# A minibinder against a TfoX N-terminal domain

The target, a TfoX N-terminal domain-containing protein from Nocardiaceae: MAYDELLADRIRDALRDQESLREQKMFGGLAFMVRDRMVVCVGTENRALLVRVDGVREPEYLQLDGAHHAVMGKGRSMGEGWITVDAEALTSEQALQFWVGAALEHHADT

The starting binder, 70 residues long: GPEKEAEKELEALLKNKDNLPLELGYNKENGKDVVAVMWEDKKTGDIFLRTFPSLSKEKIKELFEKYANQ

Here is the predicted structure of the unmutated complex.
């Protein structure tokens, strides 16, 4: 298995109330989309979670434990508002729900 | 029919100058090829990922390659 199935189950449960939620196994991870827009992706490295948050709030989020601006393979920086969260920062359900909530806030505003 | 509608949708997506085609993802689900098109909306930076089950892998790749290198 290429992605963290336990984390994926937790994400799936956190997103259970979203209409038009789709899951797609791609690029070794599991992407979660609402209306084709990627909300979060469960990745393969260090069981990290990729989230899209509001770009305006990105500096605020990057000060949180385990949060990093996302890079693609080969180290290419992703655009504003793309954050990876270390697996160690997601062990509590409160932390998981915080990051999923941040992603849903962005999705709702756009 | 469904294939023609899907082809029109994918072509319109790829021709849209606000969309940045990024890459194709490949996987198998229930023994069947699944191809996803990933693109970025240049205005928002949001990333989109969509499958086109009514189109063959070959057709999706053909259209993607036609427009992604512009």
């Amino acid at each position: 298995m290429a992605y963290d199935e336990l984390l994926a189950d937790r994400i799936r449960d956190a997103l259970r109330d979203q209409e038009s939620l789709r899951e797609q196994k791609m690029f070794g991870g599991l992407a979660f989309m609402v209306r084709d827009r990627m909300v979060v992706c469960v990745g393969t490295e260090n069981r990290a979670l990729l989230v899209r948050v509001d770009g305006v709030r990105e500096p605020e989020y990057l000060q949180l434990d385990g949060a990093h601006h996302a890079v693609m393979g080969k180290g290419r920086s992703m655009g504003e508002g793309w954050i990876t969260v270390d697996a160690e920062a997601l062990t509590s359900e409160q932390a998981l729900q915080f990051w999923v909530g941040a992603a849903l806030e962005h999705h709702a505003d756009t | 029919g469904p294939e023609k509608e899907a082809e029109k949708e994918l072509e319109a997506l790829l021709k849209n100058k606000d969309n940045l085609p990024l890459e194709l993802g490949y996987n198998k689900e229930n023994g069947k090829d699944v191809v996803a098109v990933m693109w970025e909306d240049k205005k928002t930076g949001d990333i989109f990922l969509r499958t086109f089950p009514s189109l063959s892998k070959e057709k999706i790749k053909e259209l993607f390659e036609k427009y992604a290198n512009q």

The site is mostly strand. The binder's third strand pairs with the target backbone at Asp36 and Met38, beside target Arg37, Arg52 and Trp82, while its first and second strands cover target Gln24 to Phe27. All structures and binding effects here are computed from a model's assessment of the interface, not measured.

Swaps are always in the binder, and each variant is built on and compared with the best design so far, the incumbent.

## The paired strand and its neighbors

Would ordering E23Q, G25K and L49F together give a better predicted binder? Glu23 rests on target Phe27, Gly25 grazes Met26 and Phe27, and Leu49 packs against Gln24, Met26 and Met33 while pairing with Asp36.

No, a far worse one, with no reliable pose. Larger side chains may crowd the interface, but no swap is tested alone.

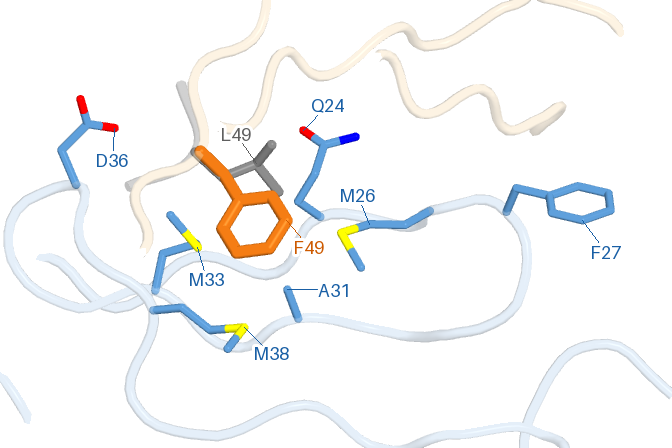
L49F near target Gln24, Met26 and Met33, with the old side chain gray, the new one orange and target residues blue. Only one of the repeated predictions is pictured each time, with dashes for its possible hydrogen bonds; some don't hold up in repeat predictions, and the text doesn't count them.

D46N with R50K would impair recognition: true or false? Asp46 forms salt bridges with target Arg37 and Arg52 and a hydrogen bond with His106; Arg50 leans on Asp36.

True, predicted recognition collapses, and the model cannot place the binder. Losing a negative charge between two arginines is a plausible cause, though R50K may contribute.

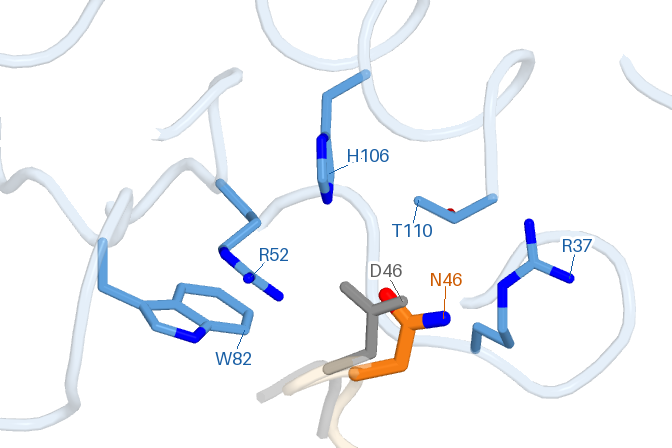
D46N beside target Arg37, Arg52 and His106.

Does the D46N, I47V and F48Y variant lose predicted affinity? Alongside Asp46's salt bridges, Ile47 pairs with target Met38 and touches Trp82, and Phe48 lies against Asp36 and Arg37.

Yes, heavily, and no dependable pose emerges. D46N recurring strengthens the suspicion that the charge matters, without proving it.

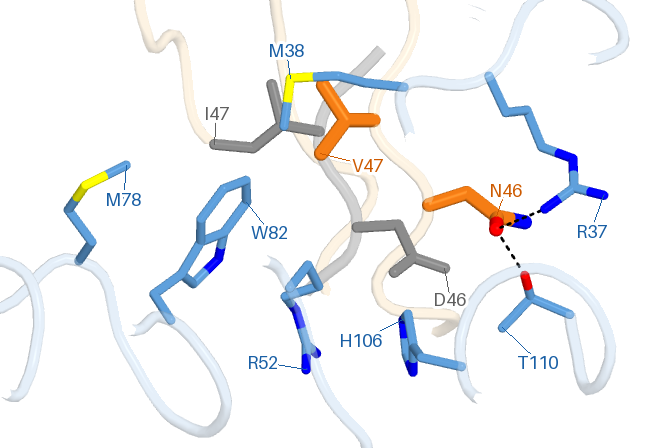
I47V and D46N near target Arg37, Met38, Arg52 and Trp82.

Can I order E29Q with I47V without worrying about binding? Glu29 hydrogen-bonds to target Gln24, and Ile47 sits on Trp82.

No, predicted binding drops sharply. Val47 keeps its pairing and packs on target Met38 and Trp82, but Gln29 has no lasting contact. Binder Leu49 also loses its backbone bond to target Asp36, suggesting that the paired strand loosens.

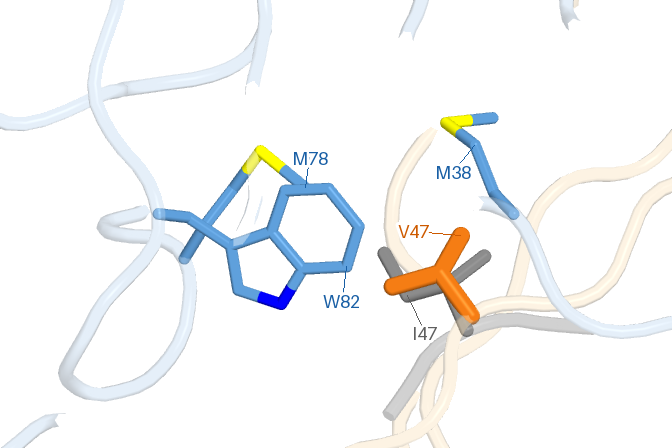
I47V beside target Met38 and Trp82.

## The central strand and its flanks

Would M38I make the binder better? The binder's Met38, on its second strand, packs against target Phe27.

Probably, yes: predicted binding improves, and this becomes the incumbent. The pose shifts, with Ile38 against target Gln24 and Met26. Binder Glu23 gains a hydrogen bond to the target's Phe27 backbone, and Asn27 replaces Glu29 in bonding to target Gln24. A stiffer, branched side chain that favors strands may seat the sheet better.

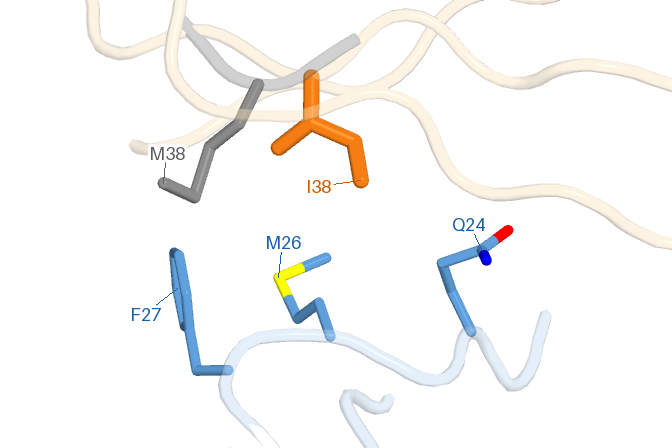
M38I near target Gln24, Met26 and Phe27.

Does E23R hold the target more firmly than the incumbent does? Glu23 now packs on target Met26 besides bonding to the Phe27 backbone.

No, far less firmly in the prediction, which finds no trustworthy pose. A long, positive side chain may be unwelcome beside this greasy patch and target Lys25.

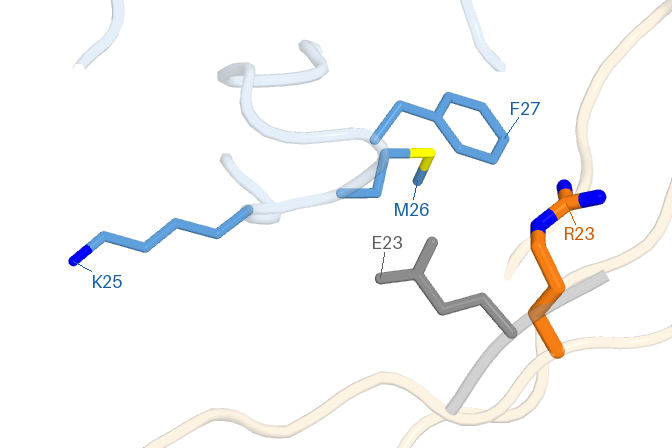
E23R laid onto the earlier pose, near target Lys25, Met26 and Phe27.

Would ordering E29F, F48Q and L63E improve on the incumbent? Glu29 now forms a salt bridge with target Arg22, Phe48 touches Arg37, and Leu63 sits in a helix without steady target contact.

No, the predicted binder is much worse and has no settled pose. The lost salt bridge, lost packing or a fold disturbed by the new charge could each be responsible.

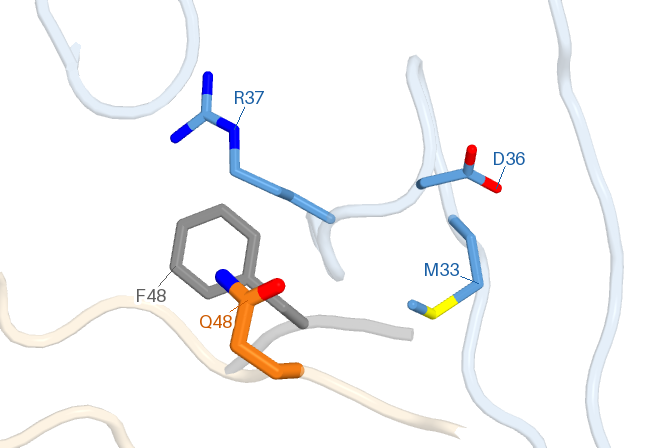
F48Q near target Met33, Asp36 and Arg37.

Is it true that E40F with G45K would impair recognition? Glu40 has a salt bridge with target Arg76, and Gly45 bonds through its backbone to Arg52 and Trp82.

Not true; predicted recognition improves, and both swaps join the incumbent. Phe40 packs on target Met78, while Lys45 keeps the backbone bonds and reaches Gly79. Added packing on this loop seems to outweigh the salt bridge, though the credit cannot be divided.

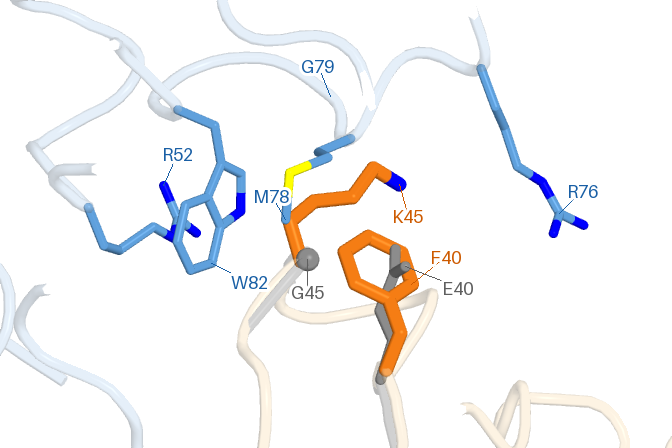
G45K and E40F near target Arg52, Met78, Gly79 and Trp82.

## Along the first strand and a nearby loop

Does the N27V variant lose affinity? Asn27 hydrogen-bonds to target Gln24.

Yes, predicted affinity falls. Val27 packs on target Arg22, but its side chain cannot hydrogen-bond, so this spot probably prefers a polar partner.

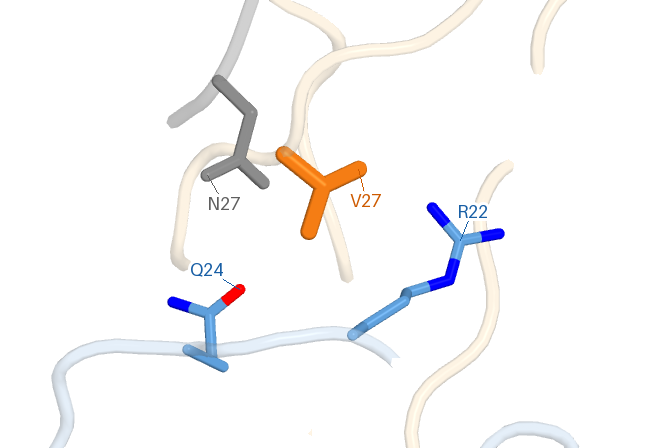
N27V near target Arg22 and Gln24, with the old binder laid onto the new pose.

Can I order L20I with K42E and expect to keep binding? Leu20 touches target Arg76, while Lys42, in a loop, has no regular partner.

Yes, predicted binding holds steady, and the incumbent stays. Neither new residue keeps contact with the target, suggesting that both positions are peripheral.

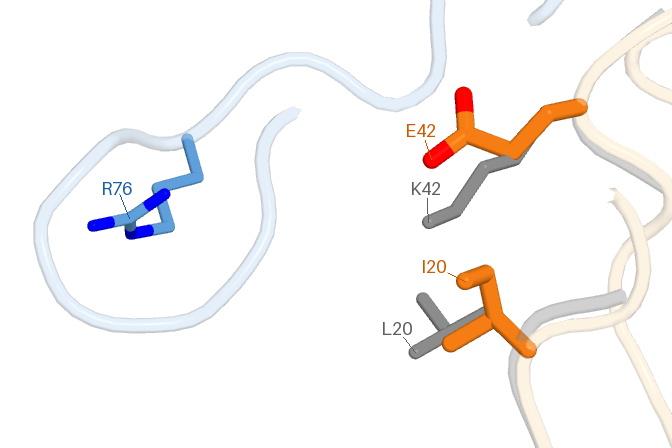
L20I and K42E, shown with target Arg76.

Would L20F, putting a ring where leucine meets target Arg76, make the binder better?

Probably not; the prediction looks unchanged. Phe20 makes no steady contact, so the leucine's packing appears dispensable.

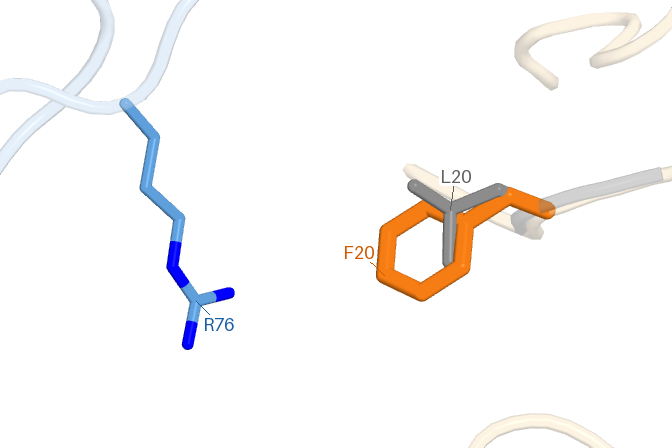
L20F, shown with target Arg76.

Does L20Y, replacing that same leucine against Arg76, hold the target more firmly?

No, about as firmly in the model. Tyr20 both packs on and hydrogen-bonds to target Arg76, yet contacts at this edge apparently add little.

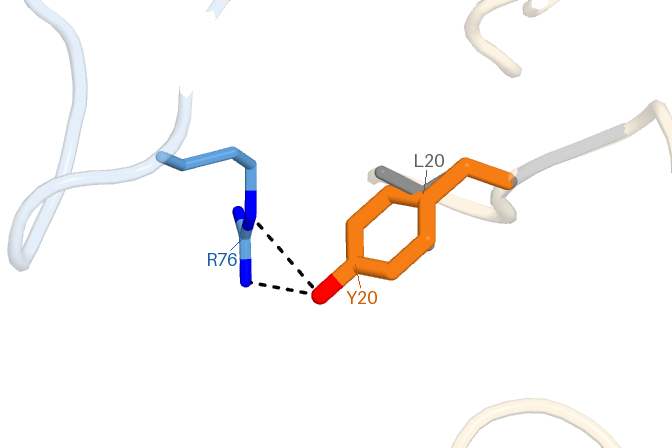
L20Y beside target Arg76.

Would ordering G25E give a better binder? Gly25 only brushes target Gln24.

No, a worse one by prediction, although Glu25 packs on target Gln24 and Lys25. The contacts do not explain the loss. Perhaps there is little room here, which would also fit the earlier variant containing G25K.

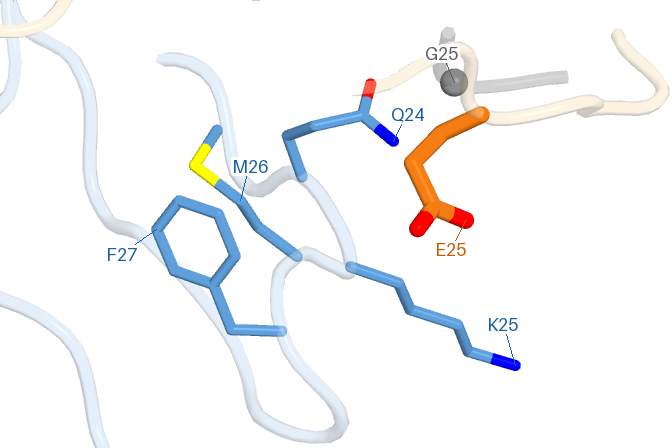
G25E near target Gln24, Lys25 and Met26.

## Across the binder's sheet

E23M, Y26R and F48L together would impair recognition: true? Glu23 packs on target Met26 and Phe27 and bonds to the latter's backbone, Tyr26 has no stable contact, and Phe48 touches Arg37.

Not true; recognition is predicted to improve, and all three enter the incumbent. Met23 and Leu48 keep the packing, and Arg26 adds a backbone hydrogen bond to target Gln24. Binder Asn27 gains contacts with target Arg22 and Glu23, while Asp46 loses its Arg37 salt bridge and His106 bond. Methionine plausibly suits the greasy patch, but its share is unknown.

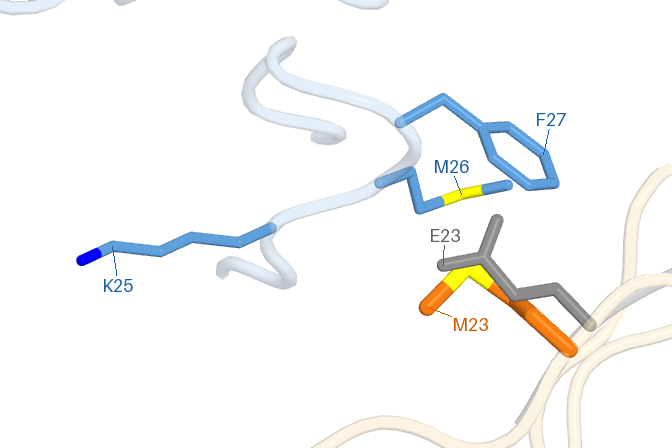
E23M near target Lys25, Met26 and Phe27.

Does the variant with E29L and F40L lose affinity? Glu29 packs and forms a salt bridge with target Arg22; Phe40 now only skims Met78 and Trp82.

Yes, the predicted loss is large, with no credible pose. The missing charge is a suspect, since every variant replacing Glu29 fares badly, though each carries other swaps.

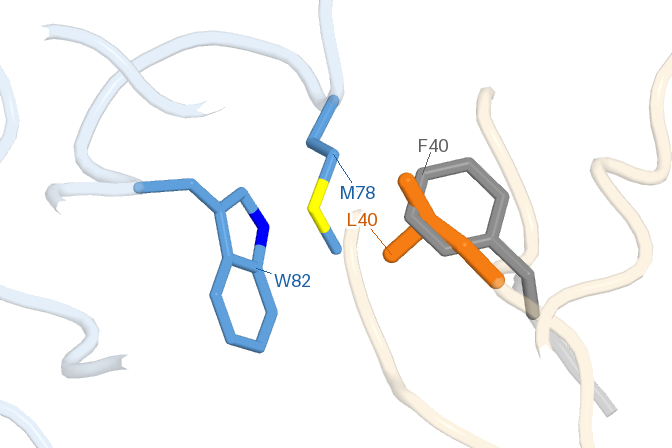
F40L near target Met78 and Trp82.

Can I safely order F40V with K45I? Phe40 lies lightly on target Met78 and Trp82, and Lys45 touches Gly79 while its backbone bonds to Arg52 and Trp82.

No, predicted binding falls steeply and the pose becomes uncertain. Branched isoleucine may strain a backbone shape that glycine and lysine allow, or the ring at position 40 may matter more than its light contacts suggest.

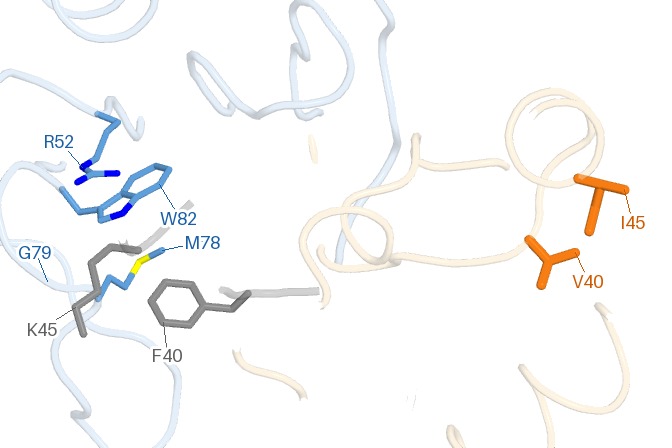
K45I and F40V laid onto the earlier pose, near target Arg52, Met78, Gly79 and Trp82.

## What the target wants

The best design carries E23M, Y26R, M38I, E40F, G45K and F48L. Its predicted binding is far better than the starting binder's, with a confidently modelled interface.

Its sequence: GPEKEAEKELEALLKNKDNLPLMLGRNKENGKDVVAVIWFDKKTKDILLRTFPSLSKEKIKELFEKYANQ

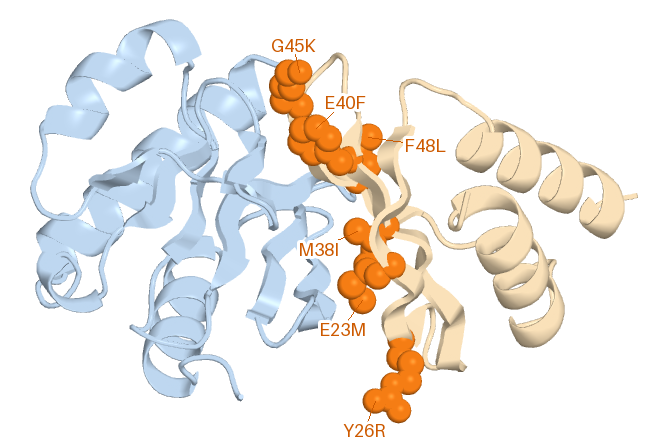
The final complex, with the target pale blue, the binder pale orange and changed side chains as orange spheres.

The predictions favor an intact third strand, with binder Ile47 and Leu49 pairing with target Met38 and Asp36, Leu48 against target Arg37, and the backbone of binder positions 44 and 45 bonding to target Arg52. They favor hydrophobic Ile38 and Met23 over the target's Gln24 to Phe27 stretch, and polar Asn27 facing target Gln24.

On evidence from combined swaps only, they also favor acidic Asp46 and Glu29 opposite target Arg52 and Arg22, and Phe40 with Lys45 by the target's Met78 and Gly79. Binder positions 20 and 42 look tolerant. The predictions argue against arginine at 23, valine at 27 and replacing Gly25 with a large charged residue, and more tentatively against neutralizing either acid or shrinking Phe40.